Biochemist: The target is a TauD/TfdA-like domain-containing protein from Actinomycetes: MLTAPADAGLVPERLDMECADAVSRCLARDGAVVLTGQTPSPRALTVAAAFALGEQLRQLFPQRQRSSSEGSPVHLHADSFDIVVDLAGVPTRRRHPDEDYALVQLTRPPLSGGESFVADAYRFVDTLRTADPELWDFLTRTDVDFYGAWGGLRGLPSTPRAGRHVEYTRSGRRIVRRSDGAVPLHRDPDEEHIKVMLARFEERVGALESTLPRFPLEEGDILILDNYRCWHGRDAHTGERTTRILTLLSADAR

The starting minibinder is: MLKSTFEIAQILLEKAQERRKRGLPPDVEELRAYAKKHSKYRNDPKMVEHEVKVAMIAFRDLKAME

Structural biologist: Every structure and verdict here comes from computed predictions of the interface, not from measurement.

Biochemist: What does p.Ile57Leu do in the binder's third helix?

Structural biologist: Ile57 rests against the target's Ala50, Gly54, Glu55 and Leu57. Predicted binding is weaker with the change, so the starting design remains the current lead. Leucine keeps only Gly54. Since the two side chains are the same size, this surface probably suits isoleucine's branching better.

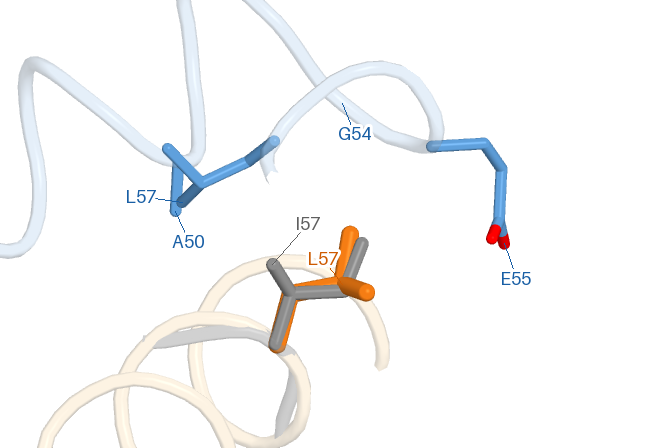
The p.Ile57Leu change, with the old side chain gray, the new one orange, and target residues Ala50, Gly54, Glu55 and Leu57 blue. Only one of the repeated predictions is pictured each time, with dashes for its possible hydrogen bonds; the text follows the consensus of the predictions, so the two can differ.

Biochemist: And p.Lys46Ala, in the same helix?

Structural biologist: Lys46 has no lasting contact with the target. The design ranks about level with the current lead and is not kept. Alanine makes no steady contact either, which likely explains the tolerance. Elsewhere, target Glu55 gains a salt bridge to binder Arg60 and loses touch with binder Ile57.

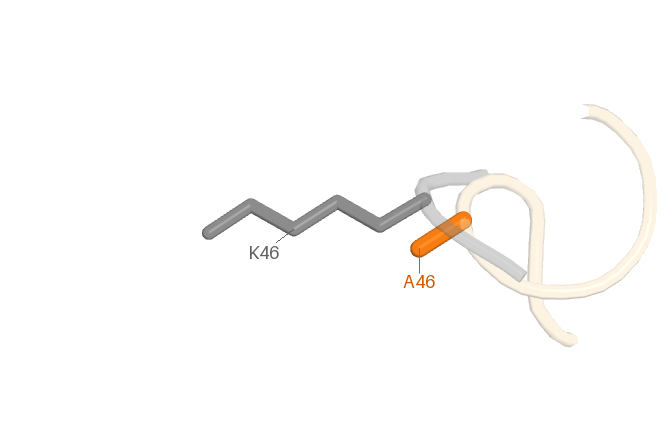
The p.Lys46Ala change, with no target residue near enough to draw.

Biochemist: What about p.Val54Trp, also in helix 3?

Structural biologist: Val54 sits against the target's Ala50 and Phe51. This design is expected to be a far weaker binder. It cannot be placed reliably on the target, so its contacts are unknown. Presumably the bulky indole ring overfills a space that fits valine.

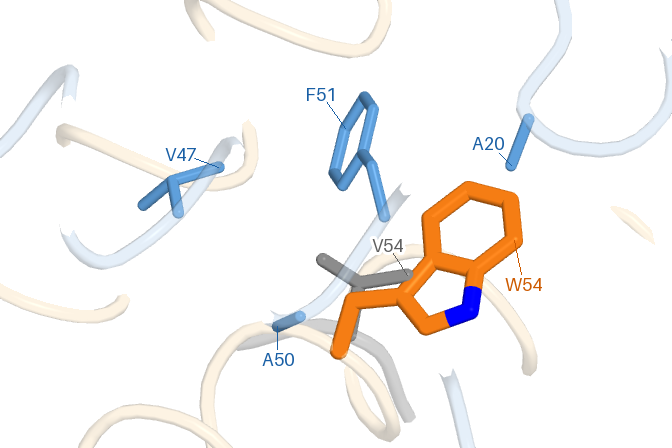
The p.Val54Trp change beside target Ala20, Val47, Ala50 and Phe51.

Biochemist: How does p.Ala58Ser fare, one turn along?

Structural biologist: Ala58 touches target Thr46. Computed binding goes down. Serine only grazes the target's Thr46, Val47 and Ala50, and binder Leu13 loses contact with Val47. A hydroxyl in this largely nonpolar spot may give up water without finding a good hydrogen bond in return.

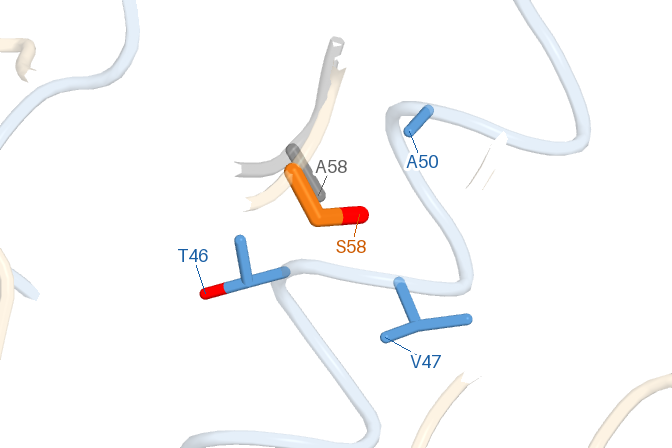
The p.Ala58Ser change near target Thr46, Val47 and Ala50.

Biochemist: What happens with p.Leu13Val, in helix 1?

Structural biologist: Leu13 lies against the target's Arg43 and Val47. The design ranks worse than the current lead. Valine holds on to Arg43 alone, while binder Ile57 loses target Glu55 and Leu57. Valine is probably too short to fill the gap, and it is also less favorable in a helix.

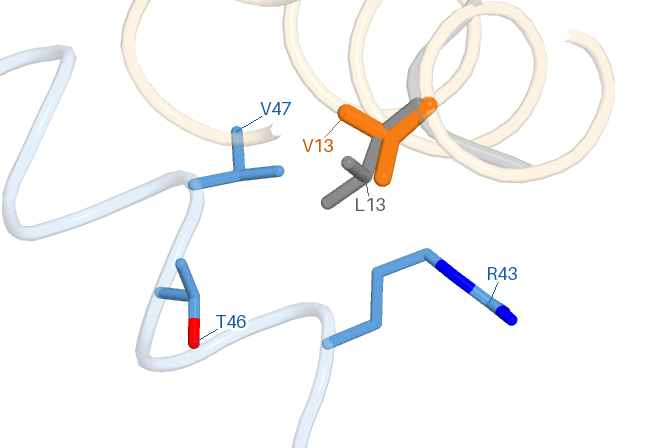
The p.Leu13Val change with target Arg43, Thr46 and Val47.

Biochemist: And p.Lys53Ala, back in helix 3?

Structural biologist: Lys53 leans on target Glu55 and forms a salt bridge with it. Predicted binding is essentially unchanged, and the current lead stays. Alanine has no stable target contact, but binder Arg60 now pairs with Glu55, which may make up for the loss.

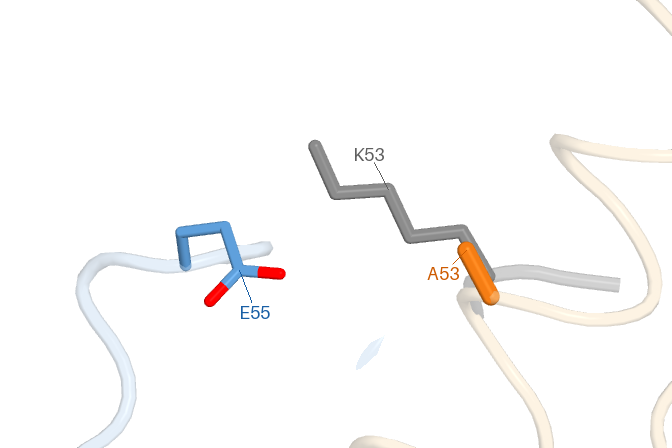
The p.Lys53Ala change opposite target Glu55.

Biochemist: What does p.Phe6Tyr do in helix 1?

Structural biologist: Phe6 nestles among the target's Met17, Gln38, Ala44, Val47 and Ala48. The change is expected to reduce affinity sharply. No trustworthy arrangement of the complex emerges. Tyrosine adds only a hydroxyl, so I infer a snug, mostly hydrophobic pocket with little room for a polar tip.

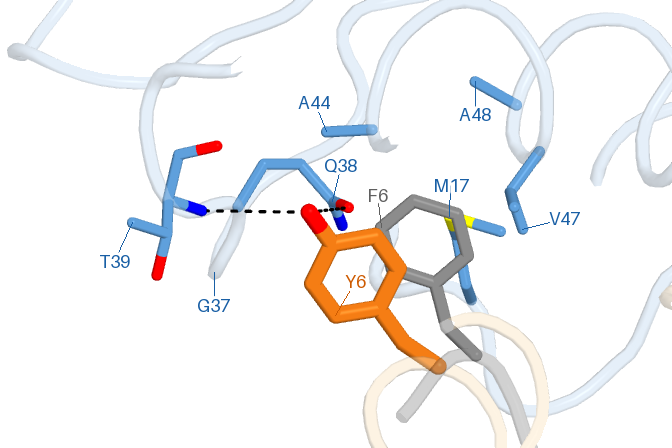
The p.Phe6Tyr change amid target residues including Met17, Gln38, Ala44, Val47 and Ala48.

Biochemist: How about p.Leu13Lys?

Structural biologist: The current lead still has Leu13 against target Arg43 and Val47. With lysine, computed binding goes down steeply. The binder's placement becomes uncertain, but a plausible cause is that a positive charge arrives beside Arg43 while Val47 loses a hydrophobic partner.

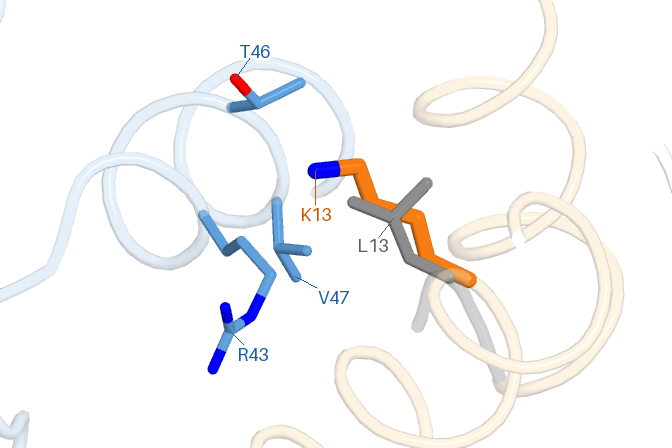
The p.Leu13Lys change beside target Arg43, Thr46 and Val47.

Biochemist: And p.Lys53His?

Structural biologist: This replaces the lysine that pairs with target Glu55. The design ranks about the same, so lysine stays. Histidine touches Glu55 and hydrogen-bonds to it, binder Arg60 again supplies a salt bridge there, and binder Leu13 loses target Val47. With alanine also tolerated, position 53 seems undemanding.

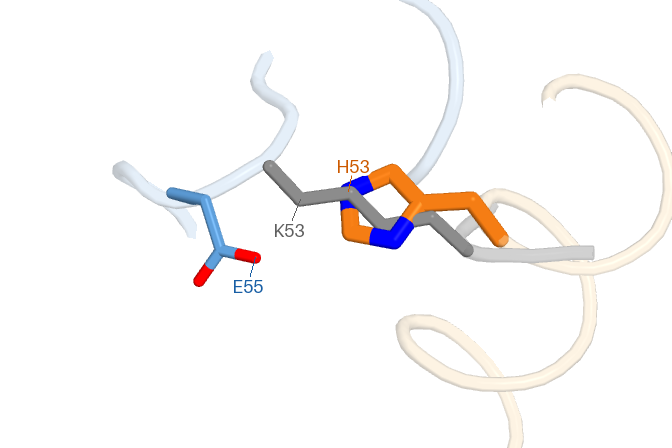
The p.Lys53His change next to target Glu55.

Biochemist: What comes of p.Glu14Asp, in helix 1?

Structural biologist: Glu14 lies alongside target Arg43. Predicted binding is much weaker. Aspartate keeps that contact and even adds a salt bridge, but binder Gln17 loses its hydrogen bond to Arg43. Binder Leu13 also loses target Val47, and binder Ile57 loses target Glu55. The shorter side chain may draw Arg43 into a position that suits the surrounding interface poorly.

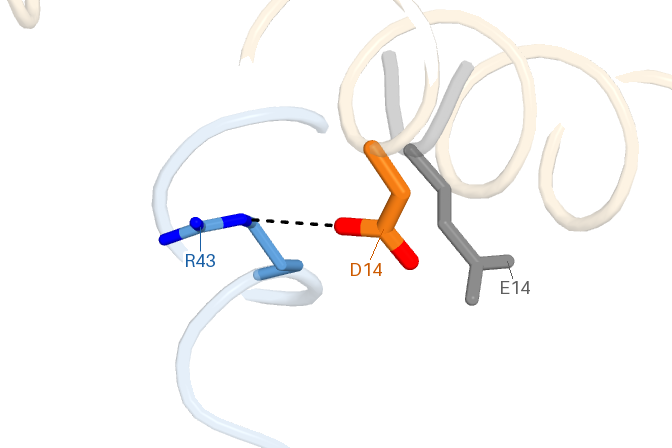
The p.Glu14Asp change with target Arg43.

Biochemist: What about p.Phe6Val?

Structural biologist: Phe6 fills the pocket lined by target Met17, Gln38, Ala44, Val47 and Ala48. The design is expected to be a weaker binder. Valine reaches only Met17, and binder Ile57 loses target Glu55. Leaving the pocket partly empty appears costly, though less so than adding tyrosine's hydroxyl.

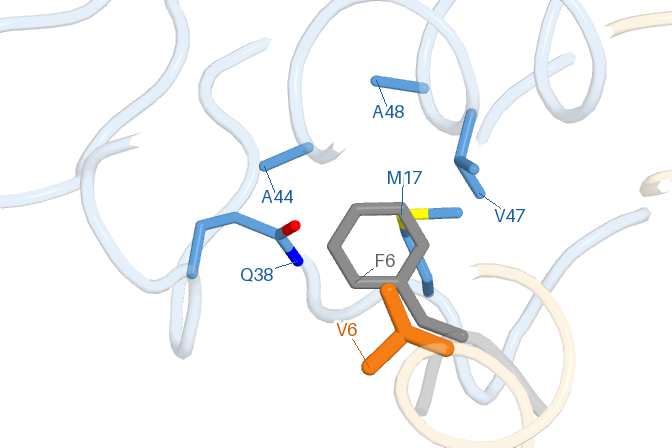
The p.Phe6Val change among target Met17, Gln38, Ala44, Val47 and Ala48.

Biochemist: And p.Tyr41His, in a binder loop?

Structural biologist: Tyr41 hydrogen-bonds to target Glu18. Computed binding holds roughly steady, and the change is not adopted. Histidine preserves the bond, which is probably enough here. Glu18 also gains a hydrogen bond from binder Thr5 and loses its salt bridge with binder Lys40, while binder Leu13 loses target Val47.

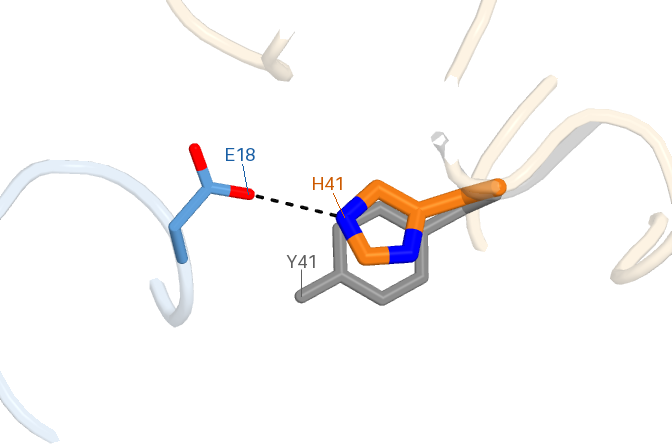
The p.Tyr41His change near target Glu18.

Biochemist: How does p.Asp61Val fare, late in helix 3?

Structural biologist: Asp61 rests on target Leu60. The change is expected to enhance affinity greatly, and this design becomes the current lead. Valine contacts both Leu57 and Leu60 of the target. Binder Tyr41 also settles against target Glu18, although the Lys40 salt bridge to Glu18 disappears, as does binder Leu13's contact with target Val47. The gain likely comes from covering these leucines with a nonpolar side chain instead of a carboxylate that prefers water.

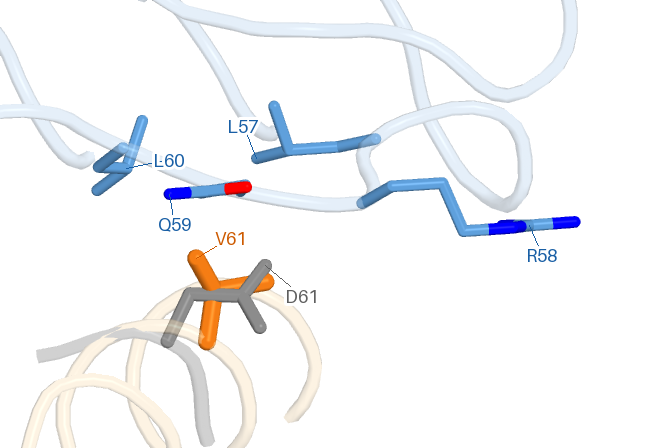
The p.Asp61Val change beside target Leu57, Arg58, Gln59 and Leu60.

Biochemist: With Val61 in place, what does p.Leu13Trp do?

Structural biologist: In the current lead, Leu13 touches only target Arg43. The design ranks far worse, so leucine stays. Tryptophan reaches the target's Arg43, Thr46 and Val47, and binder Glu14 gains a salt bridge to Arg43. Those added contacts do not explain the result, though the large ring may strain the fit.

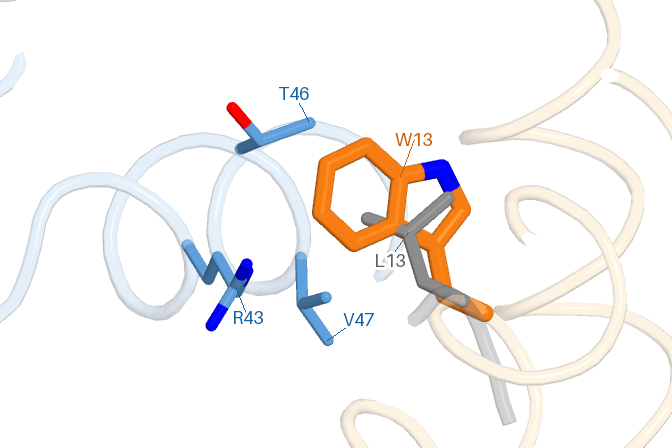
The p.Leu13Trp change with target Arg43, Thr46 and Val47.

Biochemist: And p.Glu14Gln, on the same background?

Structural biologist: Glu14 sits against target Arg43. Predicted binding is stronger, and the change joins Val61 in the current lead. Glutamine keeps the Arg43 contact, and binder Lys40 regains its salt bridge with target Glu18. The local contacts do not account for the gain, but the comparison with aspartate suggests that length matters more here than negative charge.

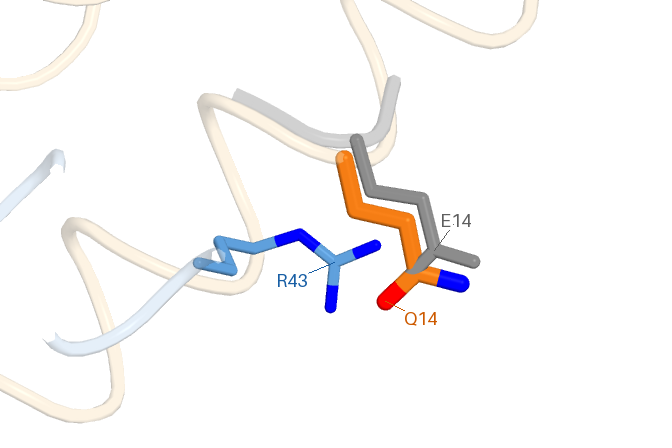
The p.Glu14Gln change alongside target Arg43.

Biochemist: Which design is best overall?

Structural biologist: The one carrying p.Glu14Gln + p.Asp61Val. It ranks far better than the start, and its interface is predicted with confidence. Its sequence is: MLKSTFEIAQILLQKAQERRKRGLPPDVEELRAYAKKHSKYRNDPKMVEHEVKVAMIAFRVLKAME

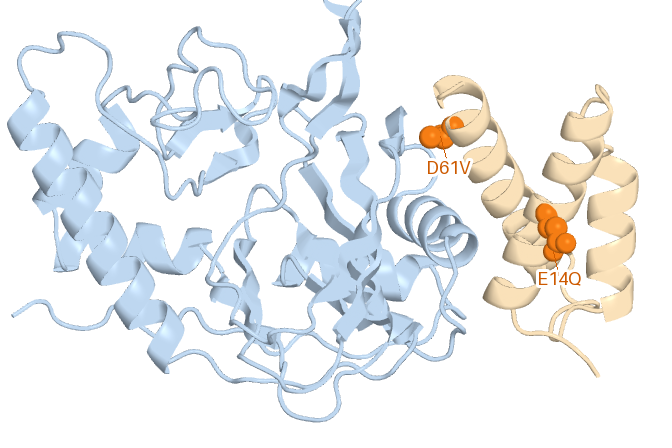
The whole final complex, with the target pale blue, the binder pale orange, and the p.Glu14Gln + p.Asp61Val side chains as orange spheres.

Biochemist: So what does this target want from a binder?

Structural biologist: The predictions favor closely fitted nonpolar side chains on helices 1 and 3. On helix 1, that means Phe6 in the pocket around target Met17, Ala44 and Val47, and Leu13 against target Arg43, with a neutral, polar Gln14 beside it. On helix 3, they favor Val54 against target Ala50 and Phe51, isoleucine at 57, alanine at 58, and a hydrophobic residue such as Val61 over target Leu57 and Leu60. Binder Gln10, Leu62 and Met65 also make contact in the final model, but no change tests them.

Binder positions 41, 46 and 53 look more forgiving. The predictions argue against tryptophan at 13 or 54, shorter side chains at 6, 13 or 14, added hydroxyls at 6 or 58, lysine at 13 and aspartate at 61. Here they appear to reward a well-matched hydrophobic shape more than an extra salt bridge.